How does a small helical protein grip a surface that mixes exposed aromatic rings with acidic side chains? Rings offer nonpolar area to cover, while acids and backbone groups need polar partners or continued access to water. That is the problem posed by this site on a DUF835 domain-containing protein from Flavobacterium.

Target sequence: MNLFEECIEVLGESARVLDKTETDIVFKKFENSVPITWYGRIDWENLNDFEEIQNSKEILNHIRAEDKCLVLWNDMSLPVIETTVASFLENIDDVLEVSFDTWLVVNSKNVIIEFFHDRLIKLVKTNYGLLG

Starting design, an 80-residue minibinder: SPPTPAAQAEIKEVEKILVPLDKRYDELVAKGHELLARAAQLGEPDPALNAEIAETKAEWATVKNAIHQLDVRIKLLRKQ

Modelled complex:
């Protein structure tokens, strides 16, 4: 069983796997909302108002546990999943091990969070309409 | 919940391997920025430069995957 399948099993009924069409739409909106580097990360140097976060629970200063969120793995073969912030945090190690870097998108708060392999966490509030 | 002493020792060995890989990752990112800036400045195709860009991206992907596998190994060891 691969890492994605293990993650979905752990999340159980709290996760909805988006289909190909939904996944493509989410990634297109994501890519139009933030600048992306050639090596696949958000280009933080060209954003003026972002926050570095020291540990994962600090994201709750910006979003709520009951908020719905989208998990975007930086791997073109993987679908986006929808879950709650609470379920994401409870299972964060299983979610983050699926890919080298991962994004959490919280549409209700206009927030994007990048989790990088070196445990760096950066958060931006977007003005570009991904989050509506 | 602490891992076993054997798992802790193995984690430390994996962390030693990660240090030069993380450094090489950063070097490849910086090299890619430099090469792409040179390509943009030229304004026309340069086969030697394009080959160097492709080589840099290939090594970056190799290093990235190696780091990811070691990150996963550490997470598994922490469960022991």
């Amino acid at each position: 069983m691969n890492l994605f399948e293990e993650c979905i099993e752990v999340l159980g009924e709290s996760a909805r796997v988006l289909d190909k069409t939904e996944t493509d739409i989410v990634f297109k909106k994501f890519e139009n909302s933030v600048p992306i580097t050639w090596y696949g990360r958000i280009d933080w140097e060209n954003l003026n108002d972002f926050e570095e976060i020291q540990n994962s629970k600090e994201i709750l200063n910006h979003i709520r546990a009951e908020d719905k969120c989208l998990v975007l793995w930086n791997d073109m073969s993987l679908p986006v999943i929808e879950t709650t912030v609470a379920s994401f945090l409870e299972n964060i190690d299983d979610v983050l091990e699926v890919s080298f870097d991962t994004w959490l998108v919280v549409n209700s708060k206009n927030v994007i969070i990048e989790f990088f392999h070196d445990r760096l966490i950066k958060l931006v509030k977007t003005n570009y309409g991904l989050l509506g | 919940s602490p891992p076993t002493p054997a798992a802790q020792a193995e984690i430390k060995e994996v962390e030693k391997i990660l240090v030069p890989l993380d450094k090489r990752y950063d070097e490849l990112v910086a090299k890619g920025h430099e090469l792409l800036a040179r390509a943009a400045q030229l304004g026309e195709p340069d086969p030697a430069l394009n080959a160097e860009i492709a080589e840099t991206k290939a090594e970056w992907a190799t290093v990235k995957n190696a780091i990811h596998q070691l990150d996963v190994r550490i997470k598994l060891l922490r469960k022991q």

All structures and binding changes here are a computational model's predictions, not observations.

The target presents W38, Y39, F100 and H117 on loops, F116 on a strand, and D93, D94 and E97 on a helix. The binder faces them with two helices. Each design makes one edit to the binder of the current lead, which at first is the starting design.

## Design 1: H68D

Binder H68, on the second helix, hydrogen-bonds to the backbone of target E97 and rests against E97, S99 and F100. What happens with aspartate there?

Prediction: The design is far less likely to bind, by the model, and the edit is dropped. No reliable bound arrangement emerges. Aspartate probably fits poorly because it removes a ring and brings negative charge close to E97.

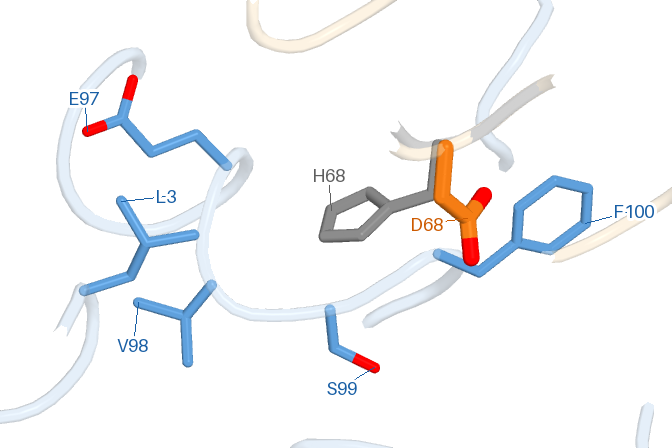
H68D overlaid on the earlier pose, with the old side chain gray, the new one orange and target L3, E97, V98, S99 and F100 blue. Only one of the repeated predictions is pictured each time, with dashes for its possible hydrogen bonds; a bond that most other predictions lack is treated as absent in the text.

## Design 2: G32N

G32, on the binder's first helix, only grazes target W38. What does an asparagine side chain do here?

Prediction: The edit is predicted to impair binding and is not kept. N32 lies against target F100, and the binder sits differently. The original arrangement may depend on the room that glycine leaves.

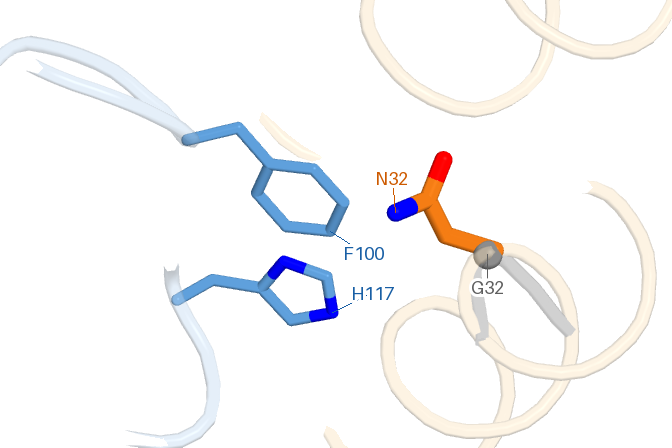
G32N with target F100 and H117, the old binder overlaid on the new pose.

## Design 3: V29L

Binder V29, in the first helix, sits against target Y39. How does the longer leucine compare?

Prediction: This design is expected to be a much weaker binder and is set aside. The model cannot place it on the target with confidence. Both residues are nonpolar, so the likely difficulty is leucine's size or shape.

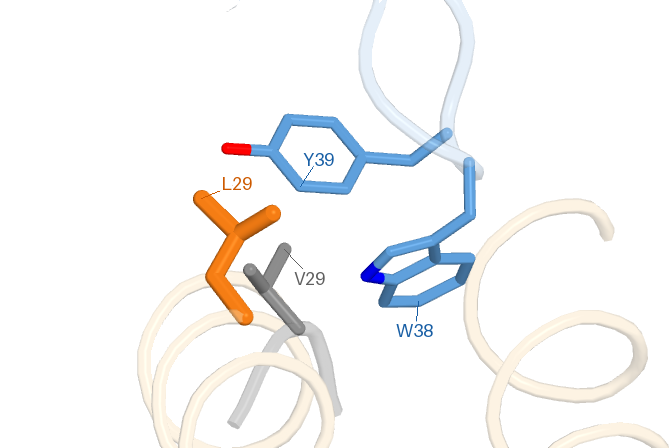
V29L beside target W38 and Y39.

## Design 4: D71E

D71, on the binder's second helix, hydrogen-bonds to target H117. Does lengthening the acid by one carbon matter?

Prediction: Predicted binding is about the same, so the current lead stands. E71 keeps the hydrogen bond and also leans on H117. Either acid can apparently reach the histidine.

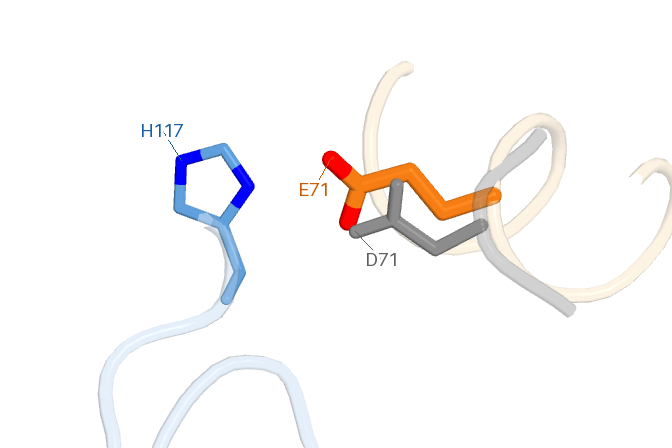
D71E beside target H117.

## Design 5: Y25H

Binder Y25, in the first helix, lies against target F100 and F116. What follows from exchanging its ring for histidine's?

Prediction: Y25H is predicted to impair binding severely and is discarded. H25 still touches both phenylalanines, but binder H68 loses its hydrogen bond to the E97 backbone, and binder K79 its salt bridge with target D94. A smaller, more polar ring may seat the whole binder less well.

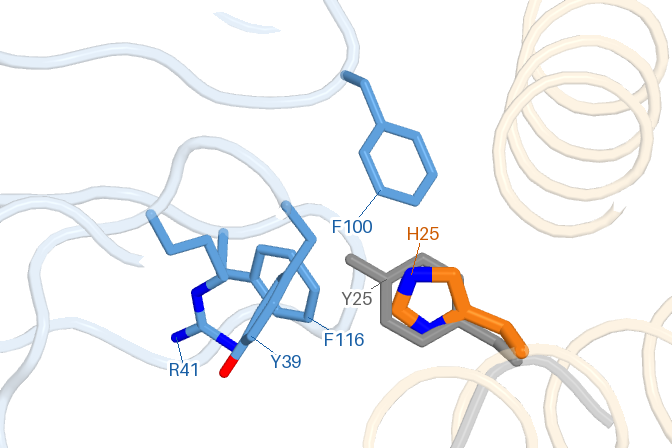
Y25H with target Y39, R41, F100 and F116.

## Design 6: L36K

L36, further along the binder's first helix, contacts target W38. How does lysine fare beside this tryptophan?

Prediction: By the model, the design is less likely to bind, and leucine stays. K36 still meets W38, but the salt bridge from binder K79 to target D94 disappears. A branched nonpolar side chain probably covers the ring better than a flexible, charged one.

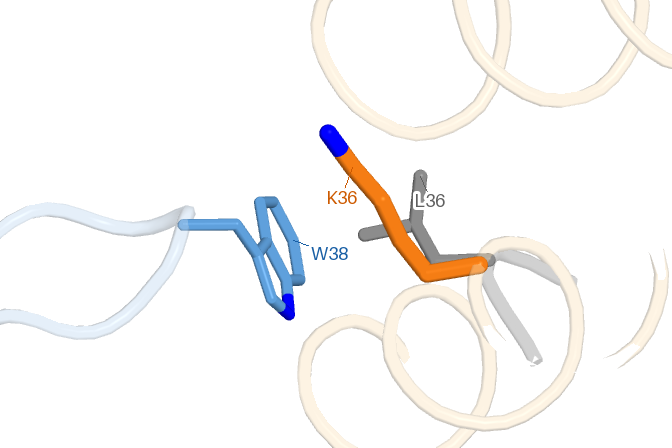
L36K beside target W38.

## Design 7: Y25F

Phenylalanine keeps the ring that binder Y25 lays against target F100 and F116, but lacks the hydroxyl. What difference does that make?

Prediction: A weaker binder is expected, though the loss is smaller than with histidine, and Y25 is retained. F25 touches the same two residues, so the contacts do not explain the result. Both the six-membered ring and its hydroxyl seem to contribute.

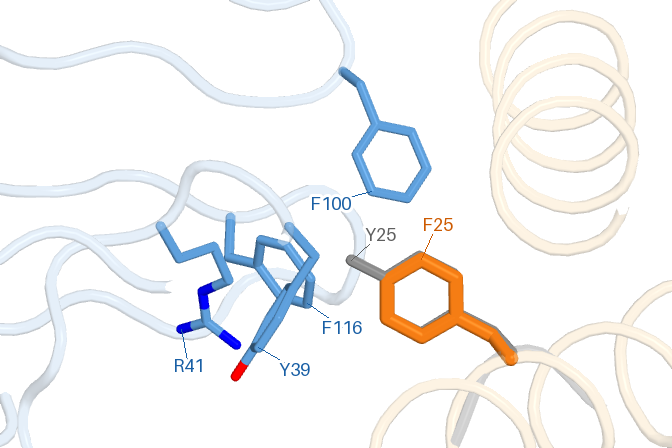
Y25F with target Y39, R41, F100 and F116.

## Design 8: V29M

Methionine is unbranched and flexible. How does it serve in place of binder V29, against target Y39?

Prediction: The model makes this design much less likely to bind, and it is dropped. As with leucine, it yields no dependable complex. Two longer side chains now suggest a tight space suited to compact valine.

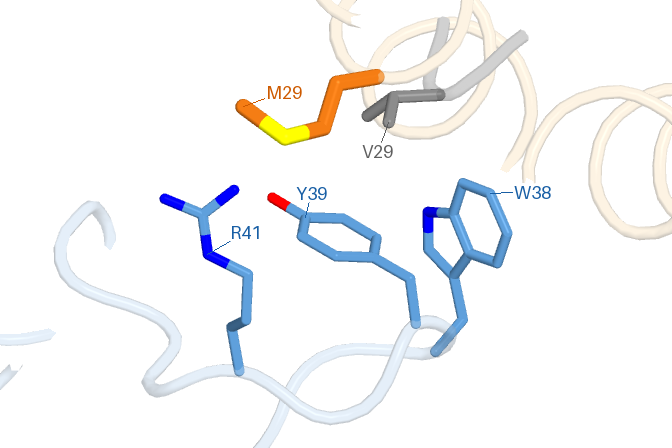
V29M with target W38, Y39 and R41.

## Design 9: H68R

Binder H68 contacts target E97, S99 and F100. What does arginine, long and positively charged, do near that acid?

Prediction: H68R is predicted to impair binding and is not adopted. R68 hydrogen-bonds to the backbone of target V98 and touches S99, but leaves E97 and F100. Binder D22 gains a hydrogen bond to target H117, binder K75 meets target L3, and binder K79 forms a salt bridge with target E6. These gains apparently do not make up for losing the ring against F100.

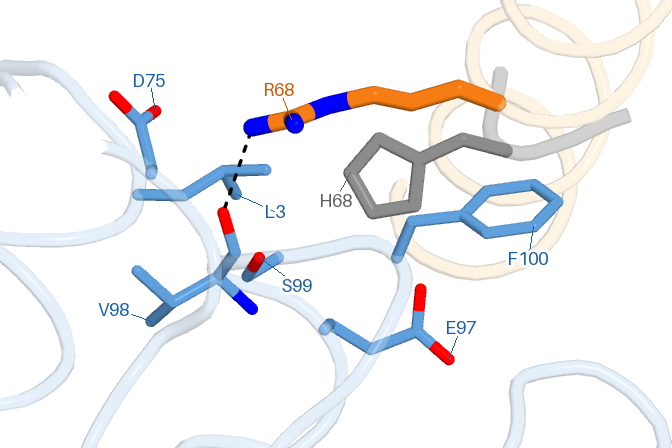
H68R with target L3, D75, E97, V98, S99 and F100.

## Design 10: K64L

K64, on the binder's second helix, lies against target F100. How does nonpolar leucine compare beside that ring?

Prediction: The design is expected to be a far weaker binder, so K64 remains. Its position on the target becomes uncertain. Lysine may offer a slender chain to F100 while keeping its charged tip in water, which leucine cannot copy.

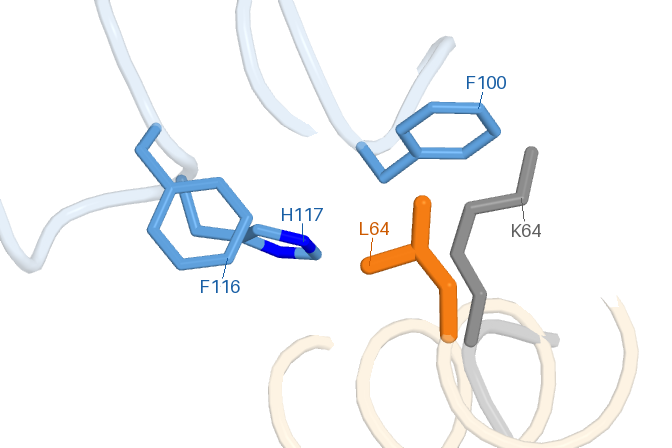
K64L with target F100, F116 and H117.

## Design 11: H68I

What if branched, nonpolar isoleucine replaces binder H68 against target E97, S99 and F100?

Prediction: Binding is predicted to be greatly impaired, and the edit is rejected. I68 touches only F100. Binder I67 and D71 both lose target H117, and binder K79 trades target D94 for E6, while binder K75 gains a hydrogen bond to the E97 backbone. Contact with F100 is evidently not enough, and the branched shape may shift the helix.

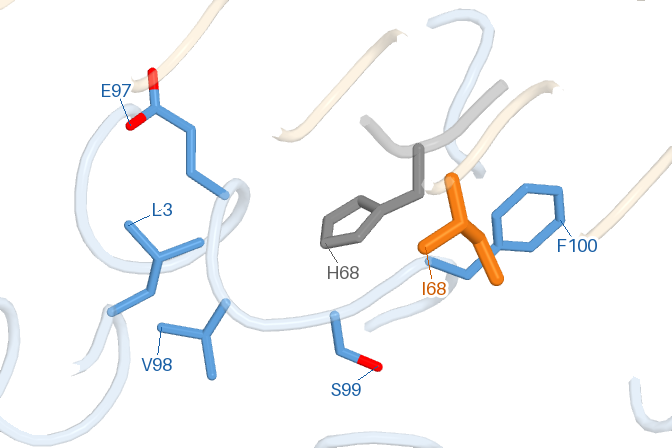
H68I with target L3, E97, V98, S99 and F100.

## Design 12: L28K

Binder L28, on the first helix, has only glancing contact with target W38. Does a charge here change anything?

Prediction: The design is about as likely to bind, by the model, and the current lead is unchanged. K28 is just as marginal to W38, which probably explains the tolerance.

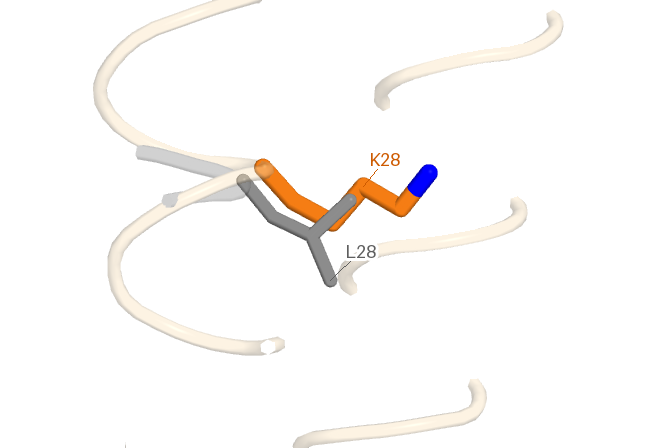
L28K, with no target residue near enough to be drawn.

## Design 13: I67L

I67, in the binder's second helix, rests on target F100 and H117. What is the effect of moving its branch point, as leucine does?

Prediction: Binding is predicted to be essentially unchanged, and I67 stays. L67 keeps both contacts, and binder D22 gains a hydrogen bond to H117. Either nonpolar shape seems to fit.

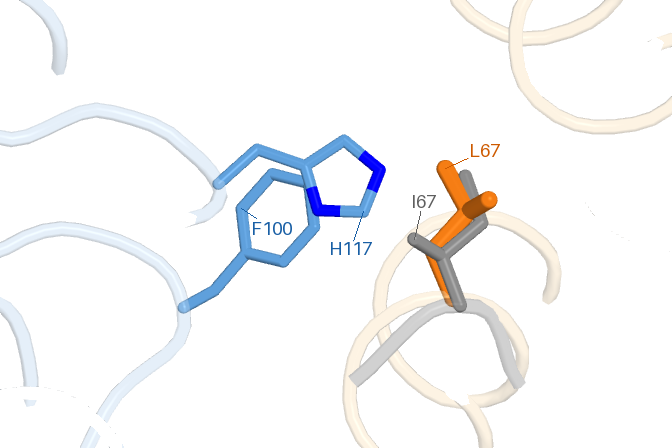
I67L with target F100 and H117.

## Design 14: K57Q

Binder K57, on the second helix, runs alongside target W38. How does neutral glutamine compare?

Prediction: Neither a stronger nor a weaker binder is expected, and the edit is not carried forward. Q57 also lies against W38, suggesting that this contact does not need a positive charge.

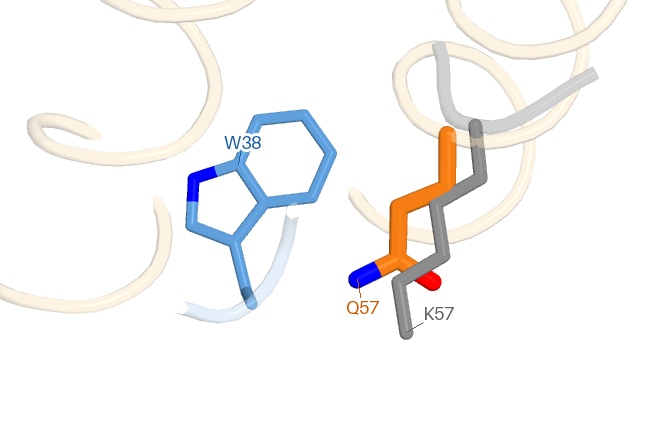
K57Q beside target W38.

## Design 15: H68F

Binder H68 sets a ring against target S99 and F100 and hydrogen-bonds to the E97 backbone. What happens with phenylalanine, a ring without polar atoms?

Prediction: The model finds this design about equally likely to bind, so the current lead holds. F68 contacts target V98, S99 and F100. Binder K75 gains a hydrogen bond to the backbone of target L96, and binder K79 a salt bridge with E97. Set beside aspartate, arginine and isoleucine, this suggests that a flat ring matters more than histidine's hydrogen bond.

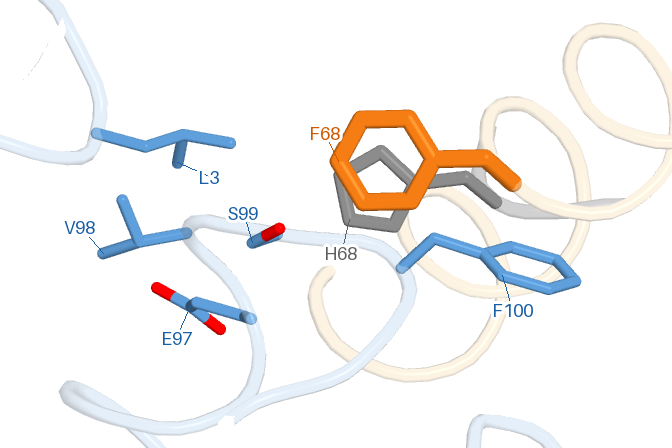
H68F with target L3, E97, V98, S99 and F100.

## Design 16: H33D

H33, on the binder's first helix, only brushes target W38 and Y39. What does a short acid do here?

Prediction: H33D is predicted to improve binding, and this design becomes the current lead. D33 hydrogen-bonds to W38, plausibly through the tryptophan's ring NH, which suits a carboxylate. Binder D22 also gains a hydrogen bond to target H117. That bond appeared with H68R and I67L without a net gain, so the W38 bond is the likelier explanation.

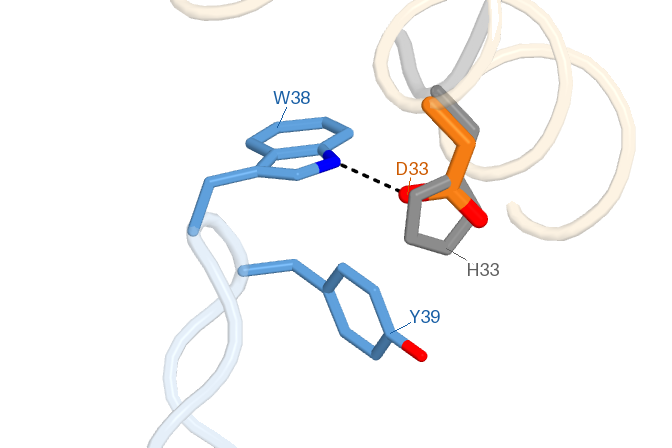
H33D with target W38 and Y39.

## Design 17: K75Y

In the current lead, which carries H33D, binder K75 on the second helix lies against target E97. How does tyrosine fare by this acidic stretch?

Prediction: The design is expected to be a stronger binder and becomes the current lead. Y75 spreads across target D93, D94 and E97 and hydrogen-bonds to D94. Its broad ring probably covers more of the helix than lysine does, while still offering the acid a polar partner.

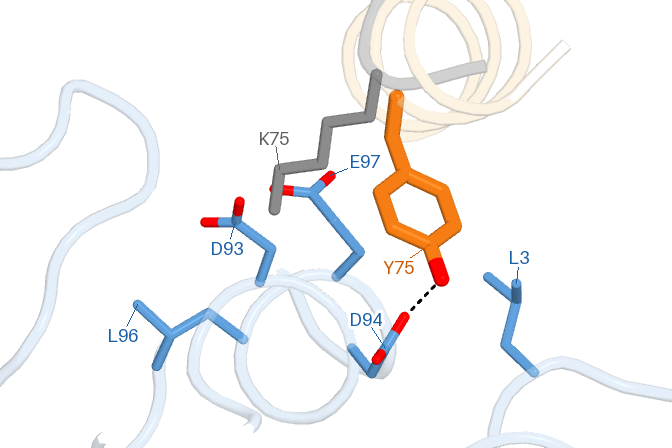
K75Y with target L3, D93, D94, L96 and E97.

## What the predictions favor

The best design overall combines H33D and K75Y. It is far more likely to bind than the starting design, by the model, and its interface is predicted with confidence.

Final design: SPPTPAAQAEIKEVEKILVPLDKRYDELVAKGDELLARAAQLGEPDPALNAEIAETKAEWATVKNAIHQLDVRIYLLRKQ

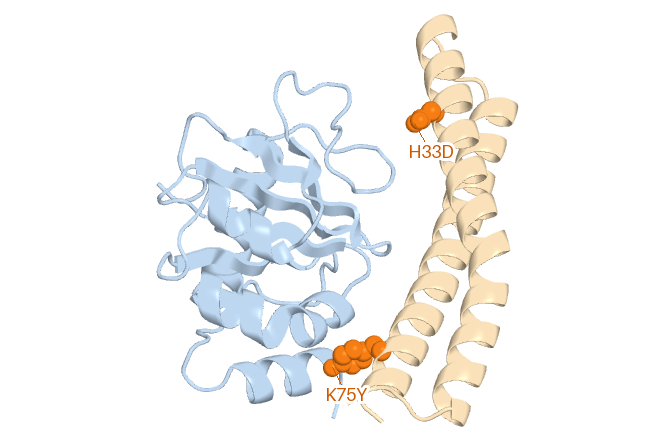
The final complex, target pale blue and binder pale orange, with the side chains changed by H33D and K75Y as orange spheres.

Around target W38 and Y39, the predictions favor compact valine at binder position 29, glycine at 32, a hydrogen-bonding aspartate at 33 and nonpolar leucine at 36. Binder W60 also touches both rings but is untested. Position 57 accepts lysine or glutamine, and position 28 leucine or lysine.

Around target F100, F116 and H117, they favor tyrosine at binder position 25, lysine at 64, isoleucine or leucine at 67, a flat ring at 68 and either acid at 71. Along the target's acidic helix, they favor tyrosine at binder position 75, with binder K79 forming a salt bridge to D94.

The edits to avoid, by the model, are longer side chains at binder position 29, asparagine at 32, lysine at 36, histidine or phenylalanine at 25, leucine at 64 and nonaromatic residues at 68. This surface appears to reward close shape matching and well-placed hydrogen bonds more than simply added nonpolar bulk or opposite charge.